Mutating a minibinder against Pcal_0119

The site on Pcal_0119, a UPF0215 protein from Pyrobaculum calidifontis, poses a mixed chemical problem. Aromatic and aliphatic side chains lie among glycine-containing loops and charged residues, so a binder has to cover nonpolar surface while accommodating polar groups that would otherwise face water.

Target sequence: MAIAESFKVEDGFSVLAGVVARRDGTVEAVAVDTATVGGTDATEAAVRIAERLLKPDVSIIMLDGCVVSFYNWIDGEALWRRFGVPVACYVFEDPEGRVEEAVKKLFKDWELRIEAIRRLGWPTPYYTKSGYKIYIRSWGIDPADAGRAAELCAKFGKWPEPIRVAQLVASGVREYLSRRSR

Starting minibinder, 92 residues: MTREEAQQIIAEILKAFFPNADIEPNDDDEIVIRAKADGANVKNIKALAKAMFGNVTYRDDGGDFILHVPLDDEQFERAEEIAEAYDDYRRR

Computed backbone of the complex, before any changes:
Amino acid sequence: MAIAESFKVEDGFSVLAGVVARRDGTVEAVAVDTATVGGTDATEAAVRIAERLLKPDVSIIMLDGCVVSFYNWIDGEALWRRFGVPVACYVFEDPEGRVEEAVKKLFKDWELRIEAIRRLGWPTPYYTKSGYKIYIRSWGIDPADAGRAAELCAKFGKWPEPIRVAQLVASGVREYLSRRSR
Amino acid sequence: MTREEAQQIIAEILKAFFPNADIEPNDDDEIVIRAKADGANVKNIKALAKAMFGNVTYRDDGGDFILHVPLDDEQFERAEEIAEAYDDYRRR
Repeated sequence: MAIAESFKVEDGFSVLAGVVARRDGTVEAVAVDTATVGGTDATEAAVRIAERLLKPDVSIIMLDGCVVSFYNWIDGEALWRRFGVPVACYVFEDPEGRVEEAVKKLFKDWELRIEAIRRLGWPTPYYTKSGYKIYIRSWGIDPADAGRAAELCAKFGKWPEPIRVAQLVASGVREYLSRRSR
Repeated sequence: MTREEAQQIIAEILKAFFPNADIEPNDDDEIVIRAKADGANVKNIKALAKAMFGNVTYRDDGGDFILHVPLDDEQFERAEEIAEAYDDYRRR
């Protein structure tokens, strides 16, 4: 299962999309939900998606990052503890603490956000056979195993196919909702 | 930097997030936001303004809502830092 998001700051909302797919990339189910741009509700949105989509044969929840939707976050440990399914976040840039600096400048409530982001832990670098460097946070699975799982799902380029599909679904739904709210 | 300049900077940042809202500084060290009073607008505007700038107050006004974002001395001092951090975010 994969979750990805799409937003623009002017929307006020972020669309999260969940996708269940087989290893061969066959998509079996999709669900969507929303979180608040700059909010604190992205974990709850991810929980609602997982409640609708998870079945006993899902072996991992793959997240397209954990810090999402303008410094909102998905608590991967909370997902793992709630559903008993391994969770991994994947990013392609070294965070280098720049997220914490930006949060301190942008938000009056920065203390709660920085605490939440620090509880995610520092990501582990992983080098794919195809030459990409990715950074992984994981719960219930070692980062190396999460990296191998992502590579097994990747068919074209750097993205695991379920994440790529989730990104497309989120983008399409966001664009639709943005037009209707105008 | 004057407090009027800082207030205007904050108003411009809020306009980037809520381009369909009327956003104006006032003489009482506040940013006043007027937008349509639908549940999504009320939730999203109130949540982000509170998260970035702290306490806010709101009221209904005939199909619109009005949100007052009062600014204290710390927020006036933060205005340039907020603008720089938002500009850095936007360039990513």

Every structure here, and every rise, fall or lack of change in affinity, is a computed estimate rather than a measurement. Mutations are always in the binder, and each candidate is built from and compared with the template, the best design so far.

1. Ala51→Gly, in helix 2, increases predicted affinity greatly. Alanine rests against target Phe107, and its backbone hydrogen-bonds to those of target Lys108 and Asp109. Glycine gives up the Phe107 contact but keeps the bonds, so removing the methyl group may let the backbones meet more comfortably. This candidate becomes the template.

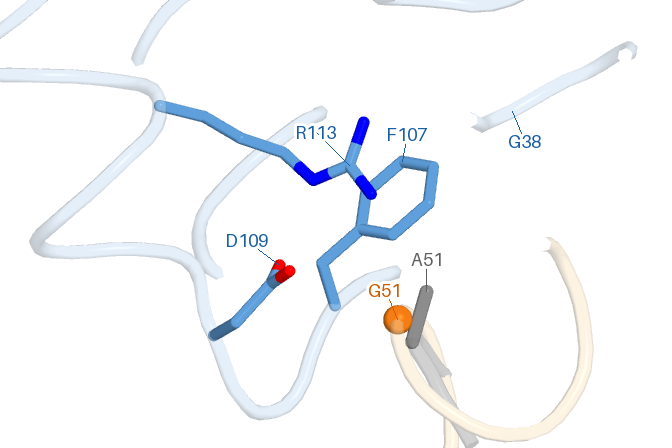
Ala51→Gly, with the old residue in gray, the new in orange, and target Gly38, Phe107, Asp109 and Arg113 in blue. The close-ups each come from a single predicted structure, whose polar contacts are dashed; the text counts only contacts that most of the models share.

2. With Ala47→Gln, in helix 2, predicted affinity decreases slightly. Alanine touches target Thr36, while glutamine also reaches Gly39 and hydrogen-bonds to the Thr40 backbone. The added contacts may not repay the cost of desolvating and ordering a flexible amide. The template stands.

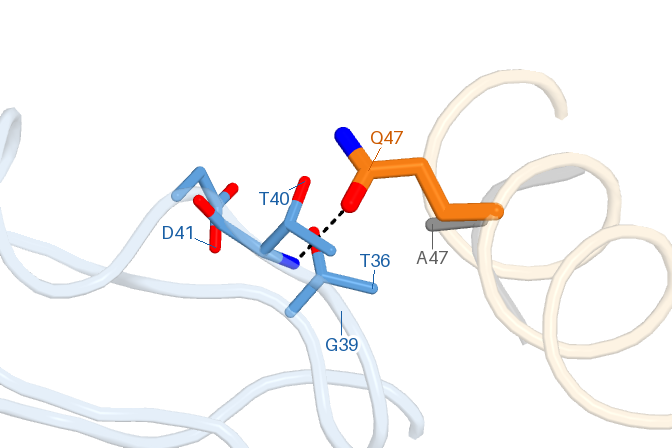
Ala47→Gln beside target Thr36, Gly39, Thr40 and Asp41.

3. Pairing Ala47→Gln with Tyr86→Phe, in helix 3, increases predicted affinity. Gln47 sits much as before, adding a hydrogen bond to target Asp41. Tyr86 lies against target Phe70, and phenylalanine extends that contact to Val9. The comparison with candidate 2 points to Phe86, whose ring probably suits this nonpolar patch better without a hydroxyl. Both mutations enter the template.

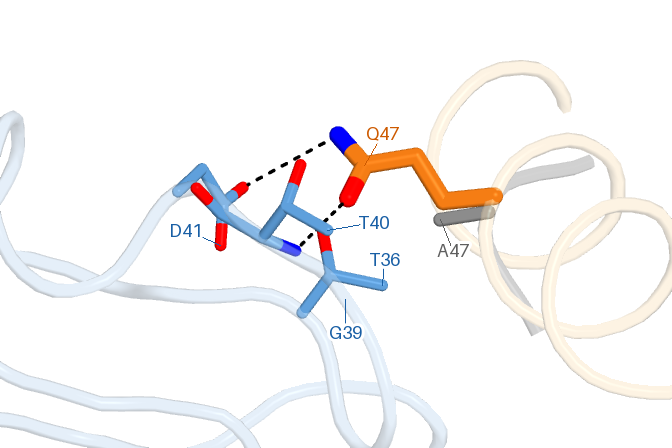
Ala47→Gln with target Thr36, Gly39, Thr40 and Asp41.

4. Asp72→Glu, in a loop, and Arg78→Glu, in helix 3, together decrease predicted affinity. Either acid at position 72 forms a salt bridge with target Lys108. Arg78 donates hydrogen bonds to the backbone of target Lys104 and Lys105, which glutamate cannot do. That loss is the likelier cause, though the mutations are not tested separately. Neither is kept.

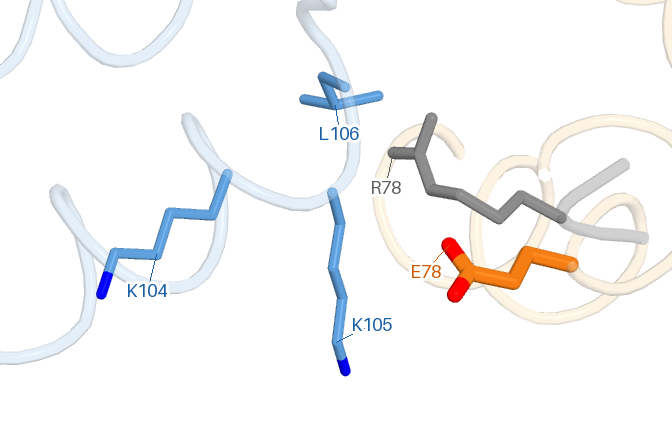
Arg78→Glu near target Lys104, Lys105 and Leu106.

5. The reversion Gln47→Ala increases predicted affinity. The hydrogen bonds to target Thr40 and Asp41 disappear, leaving the Thr36 contact, while binder Phe18 and Asn44 regain target Gly12 and Phe13, respectively. As candidate 2 also suggests, a small side chain seems to seat this helix better. The new template carries Gly51 and Phe86.

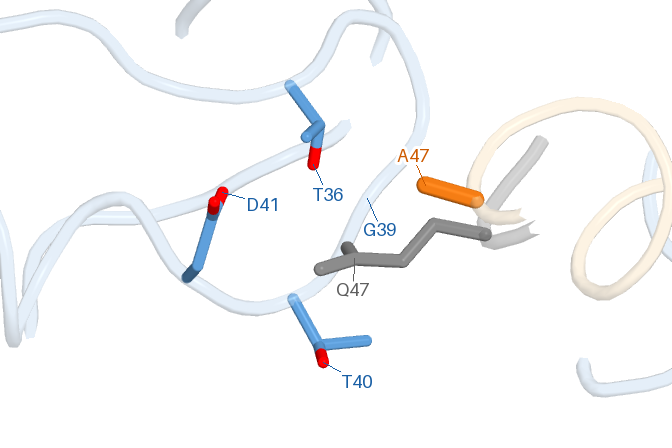
Gln47→Ala beside target Thr36, Gly39, Thr40 and Asp41.

6. Lys43→Arg, in helix 2, with Arg90→Met, in helix 3, leaves predicted affinity about the same. Arg43 still touches target Thr36 but loses lysine's salt bridge with target Asp41 and its proximity to the like-charged target Arg48. Met90 settles against target Val9, which arginine only grazes. These shifts may be small or may cancel, and the template stays.

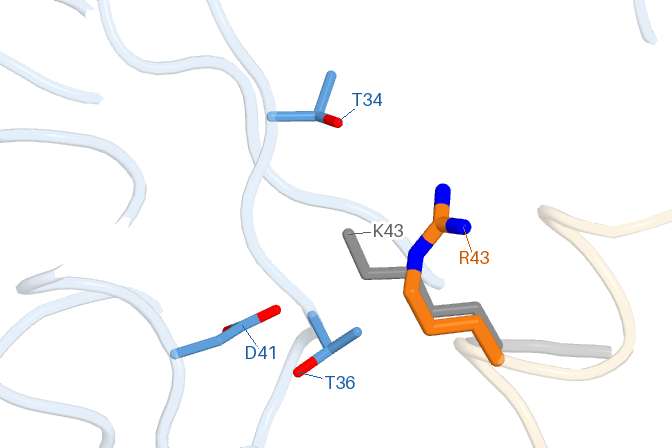
Lys43→Arg near target Thr34, Thr36 and Asp41.

7. After Glu81→Asp and Tyr89→Phe, both in helix 3, predicted affinity is essentially unchanged. The shorter acid nearly loses contact with target Lys105. Phe89 covers target Phe7, Phe70 and Tyr71 just as tyrosine does, suggesting that the ring matters more than its hydroxyl. The pair is not adopted.

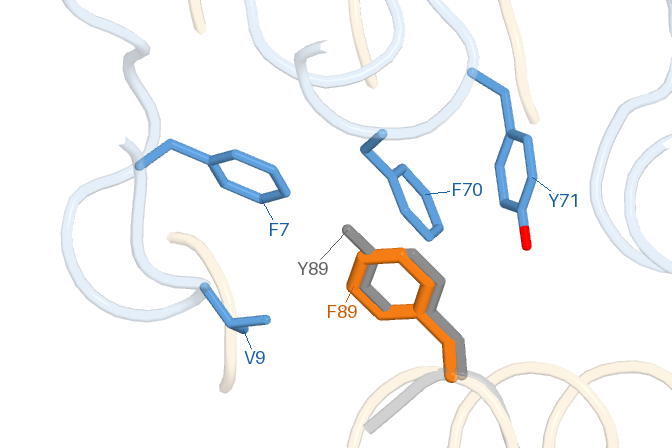
Tyr89→Phe among target Phe7, Val9, Phe70 and Tyr71.

8. Combining Glu81→Asp with Arg90→Met increases predicted affinity slightly. Here Asp81 keeps the contact with target Lys105, and Met90 again brings nonpolar surface to target Val9. Binder Phe17 gains target Phe7, and binder Phe17 and Asn44 hydrogen-bond to the target's Gly12 backbone. Each mutation has also appeared in a neutral pair, so neither earns sole credit. Both join the template.

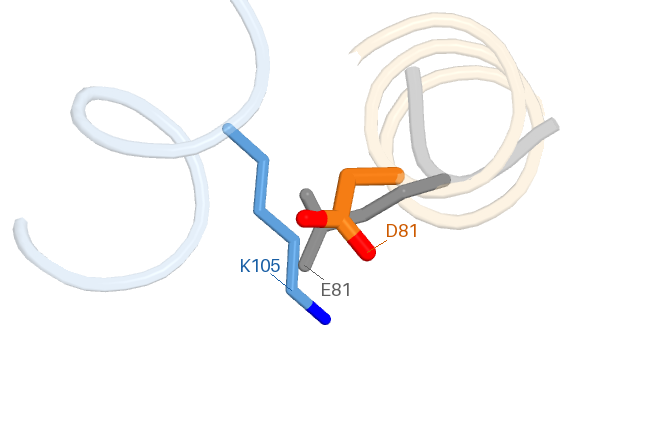
Glu81→Asp beside target Lys105.

9. Arg78→Asp and Phe86→Asn, both in helix 3, decrease predicted affinity sharply. Aspartate loses arginine's hydrogen bonds to the backbone of target Lys105 and Leu106. Asn86 leaves target Val9 and only brushes Phe70 and Leu106. A polar anchor and a hydrophobic contact vanish together, so their shares are unknown. The template is retained.

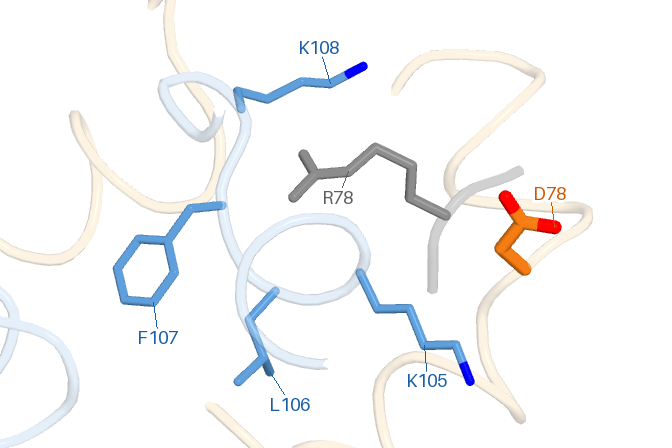
Arg78→Asp near target Lys105, Leu106, Phe107 and Lys108.

10. With Phe18→Glu, in a loop, and Leu48→Thr, in helix 2, predicted affinity decreases. Glu18 lacks the ring's contact with target Gly12. Thr48 exchanges leucine's packing against target Val37 and Phe70 for a hydrogen bond to the Val37 backbone. Either loss of nonpolar cover could be responsible, and both mutations are dropped.

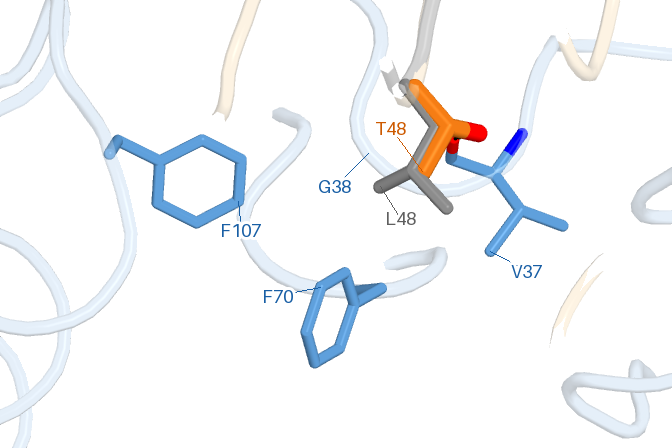
Leu48→Thr with target Val37, Gly38, Phe70 and Phe107.

11. Leu48→Gln alone produces a large decrease in predicted affinity. Like threonine, glutamine bonds to the backbone of target Val37 while giving up the packing against Val37 and Phe70. A hydrogen bond appears to be a poor substitute for hydrophobic contact here, and Leu48 stays.

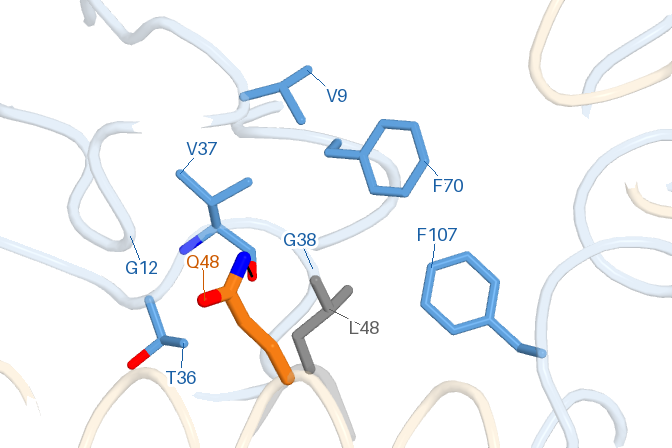
Leu48→Gln amid target Val9, Val37, Gly38, Phe70 and Phe107.

12. Asp28→Arg, in a loop, plus Lys43→Arg makes no appreciable difference to predicted affinity. Position 28 has no lasting target contact with either charge. Arg43 keeps target Thr36 and adds a hydrogen bond to Thr34. Binder Phe17 loses target Phe7 and its bond to Gly12, so these particular contacts may be dispensable. The template is unchanged.

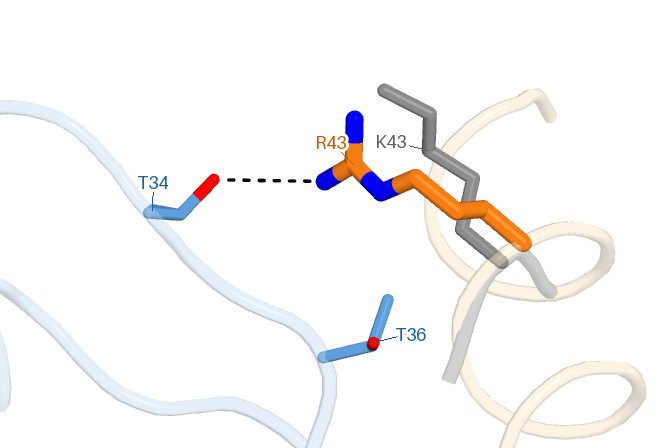
Lys43→Arg beside target Thr34 and Thr36.

13. Phe86→Ile decreases predicted affinity greatly. Isoleucine meets target Leu106 instead of Val9. Hydrophobicity alone seems insufficient, and the shorter, branched side chain probably lacks the ring's reach. Together with the tyrosine and asparagine variants, this suggests a preference for a nonpolar aromatic group. Phe86 remains.

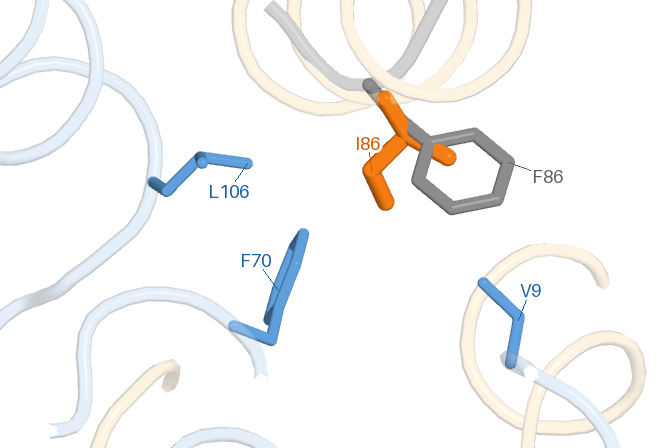
Phe86→Ile among target Val9, Phe70 and Leu106.

14. Asn41→Ser and Lys43→Glu, in helix 2, bring a decrease in predicted affinity. Serine loses asparagine's glancing contacts with target Asp11, Gly12 and Phe13, and glutamate loses lysine's contact with target Thr36. An acid may also be unwelcome near target Asp41, but neither mutation is isolated. Both are set aside.

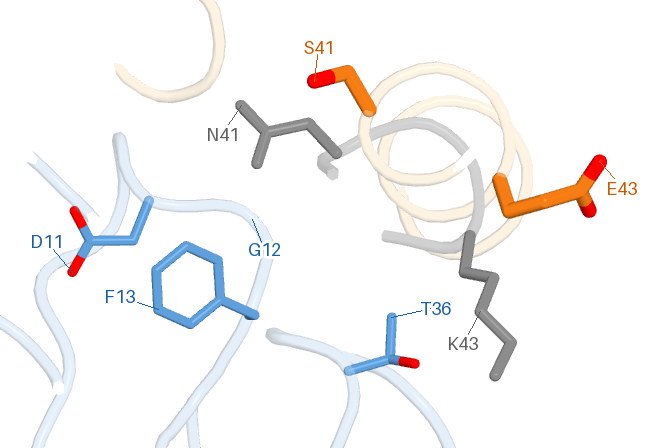
Asn41→Ser and Lys43→Glu near target Asp11, Gly12, Phe13 and Thr36.

15. With Met52→Leu, in helix 2, predicted affinity decreases. Both residues lie against target Leu106 and Phe107 and form a backbone hydrogen bond with Lys108, so the local contacts do not explain the result. Methionine's unbranched chain may simply fit better, and it stays in the template.

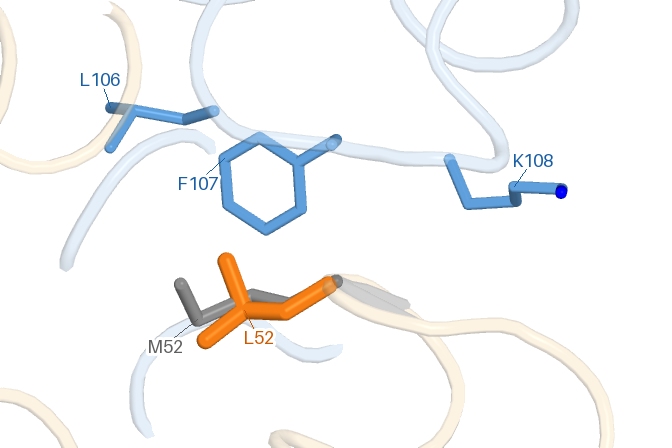
Met52→Leu beside target Leu106, Phe107 and Lys108.

16. Gly51→His causes a steep decrease in predicted affinity. Histidine keeps the backbone bonds, touches target Phe107 and adds hydrogen bonds to target Asp109 and Arg113, while binder Phe17 loses target Val37. Since alanine also trails glycine, a side chain here plausibly disturbs how the binder sits. Gly51 is kept.

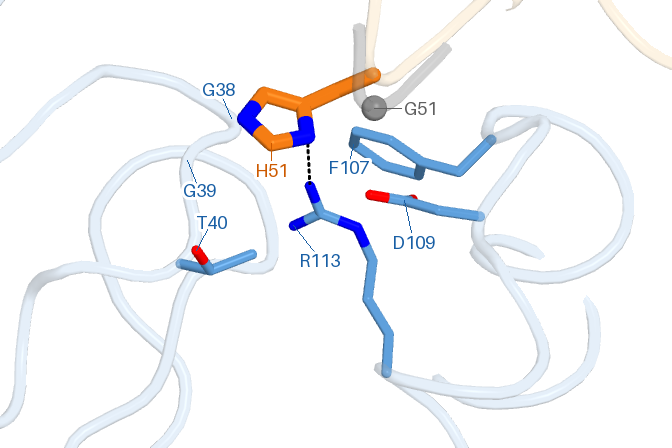
Gly51→His amid target Gly38, Gly39, Phe107, Asp109 and Arg113.

17. Phe17→Thr, in helix 1, decreases predicted affinity greatly. Phenylalanine spans target Phe7, Val9, Val37 and Phe70, with a backbone hydrogen bond to Gly12. Threonine retains only Val9 and is probably too small and polar to cover the patch. The template keeps Phe17.

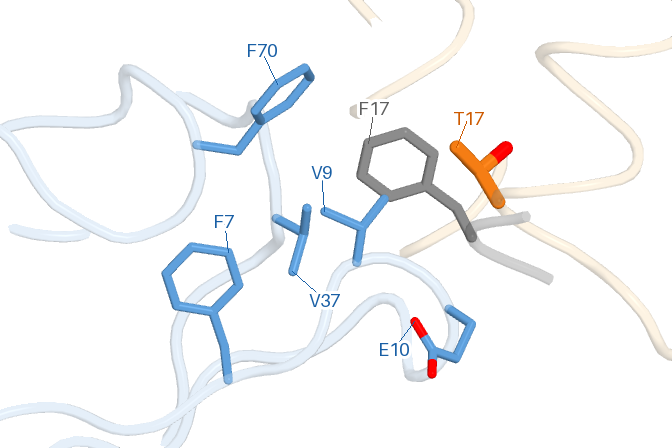
Phe17→Thr with target Phe7, Val9, Glu10, Val37 and Phe70.

The best design overall is candidate 8, carrying Ala51→Gly, Glu81→Asp, Tyr86→Phe and Arg90→Met. Its predicted affinity is far above that of the start, and its interface is modelled with confidence.

Final sequence: MTREEAQQIIAEILKAFFPNADIEPNDDDEIVIRAKADGANVKNIKALAKGMFGNVTYRDDGGDFILHVPLDDEQFERAEDIAEAFDDYMRR

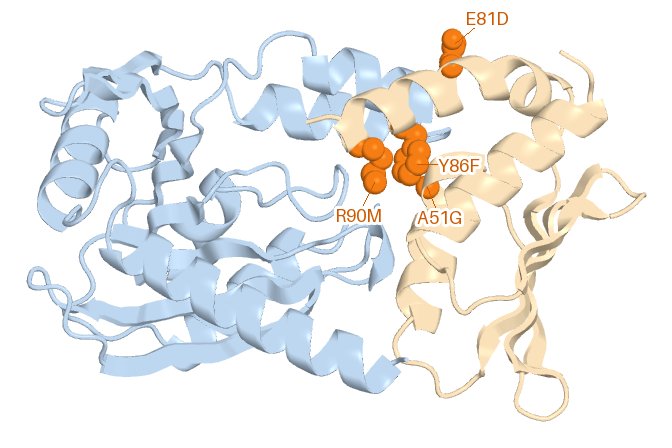
The final complex, with the target in pale blue, the binder in pale orange and the side chains that differ from the start as orange spheres.

The predictions favor a binder that covers target Phe7, Val9, Val37, Phe70 and Tyr71 with well-fitting nonpolar groups: phenylalanine at binder positions 17 and 86, leucine at 48 and an aromatic ring at 89. Along the target stretch from Lys105 to Asp109, they favor glycine at binder position 51 for a close backbone approach, methionine over leucine at 52 and, less certainly, arginine at 78 as a hydrogen-bond donor. Alanine is preferred to glutamine at 47, and binder Asp81 and Met90 offer a small joint benefit.

They argue against bulk at 51, polar replacements at 17 and 48, loss of the ring at 86 and probably acids at 78. On this target, an extra hydrogen bond is not expected to compensate for lost hydrophobic cover or a crowded fit.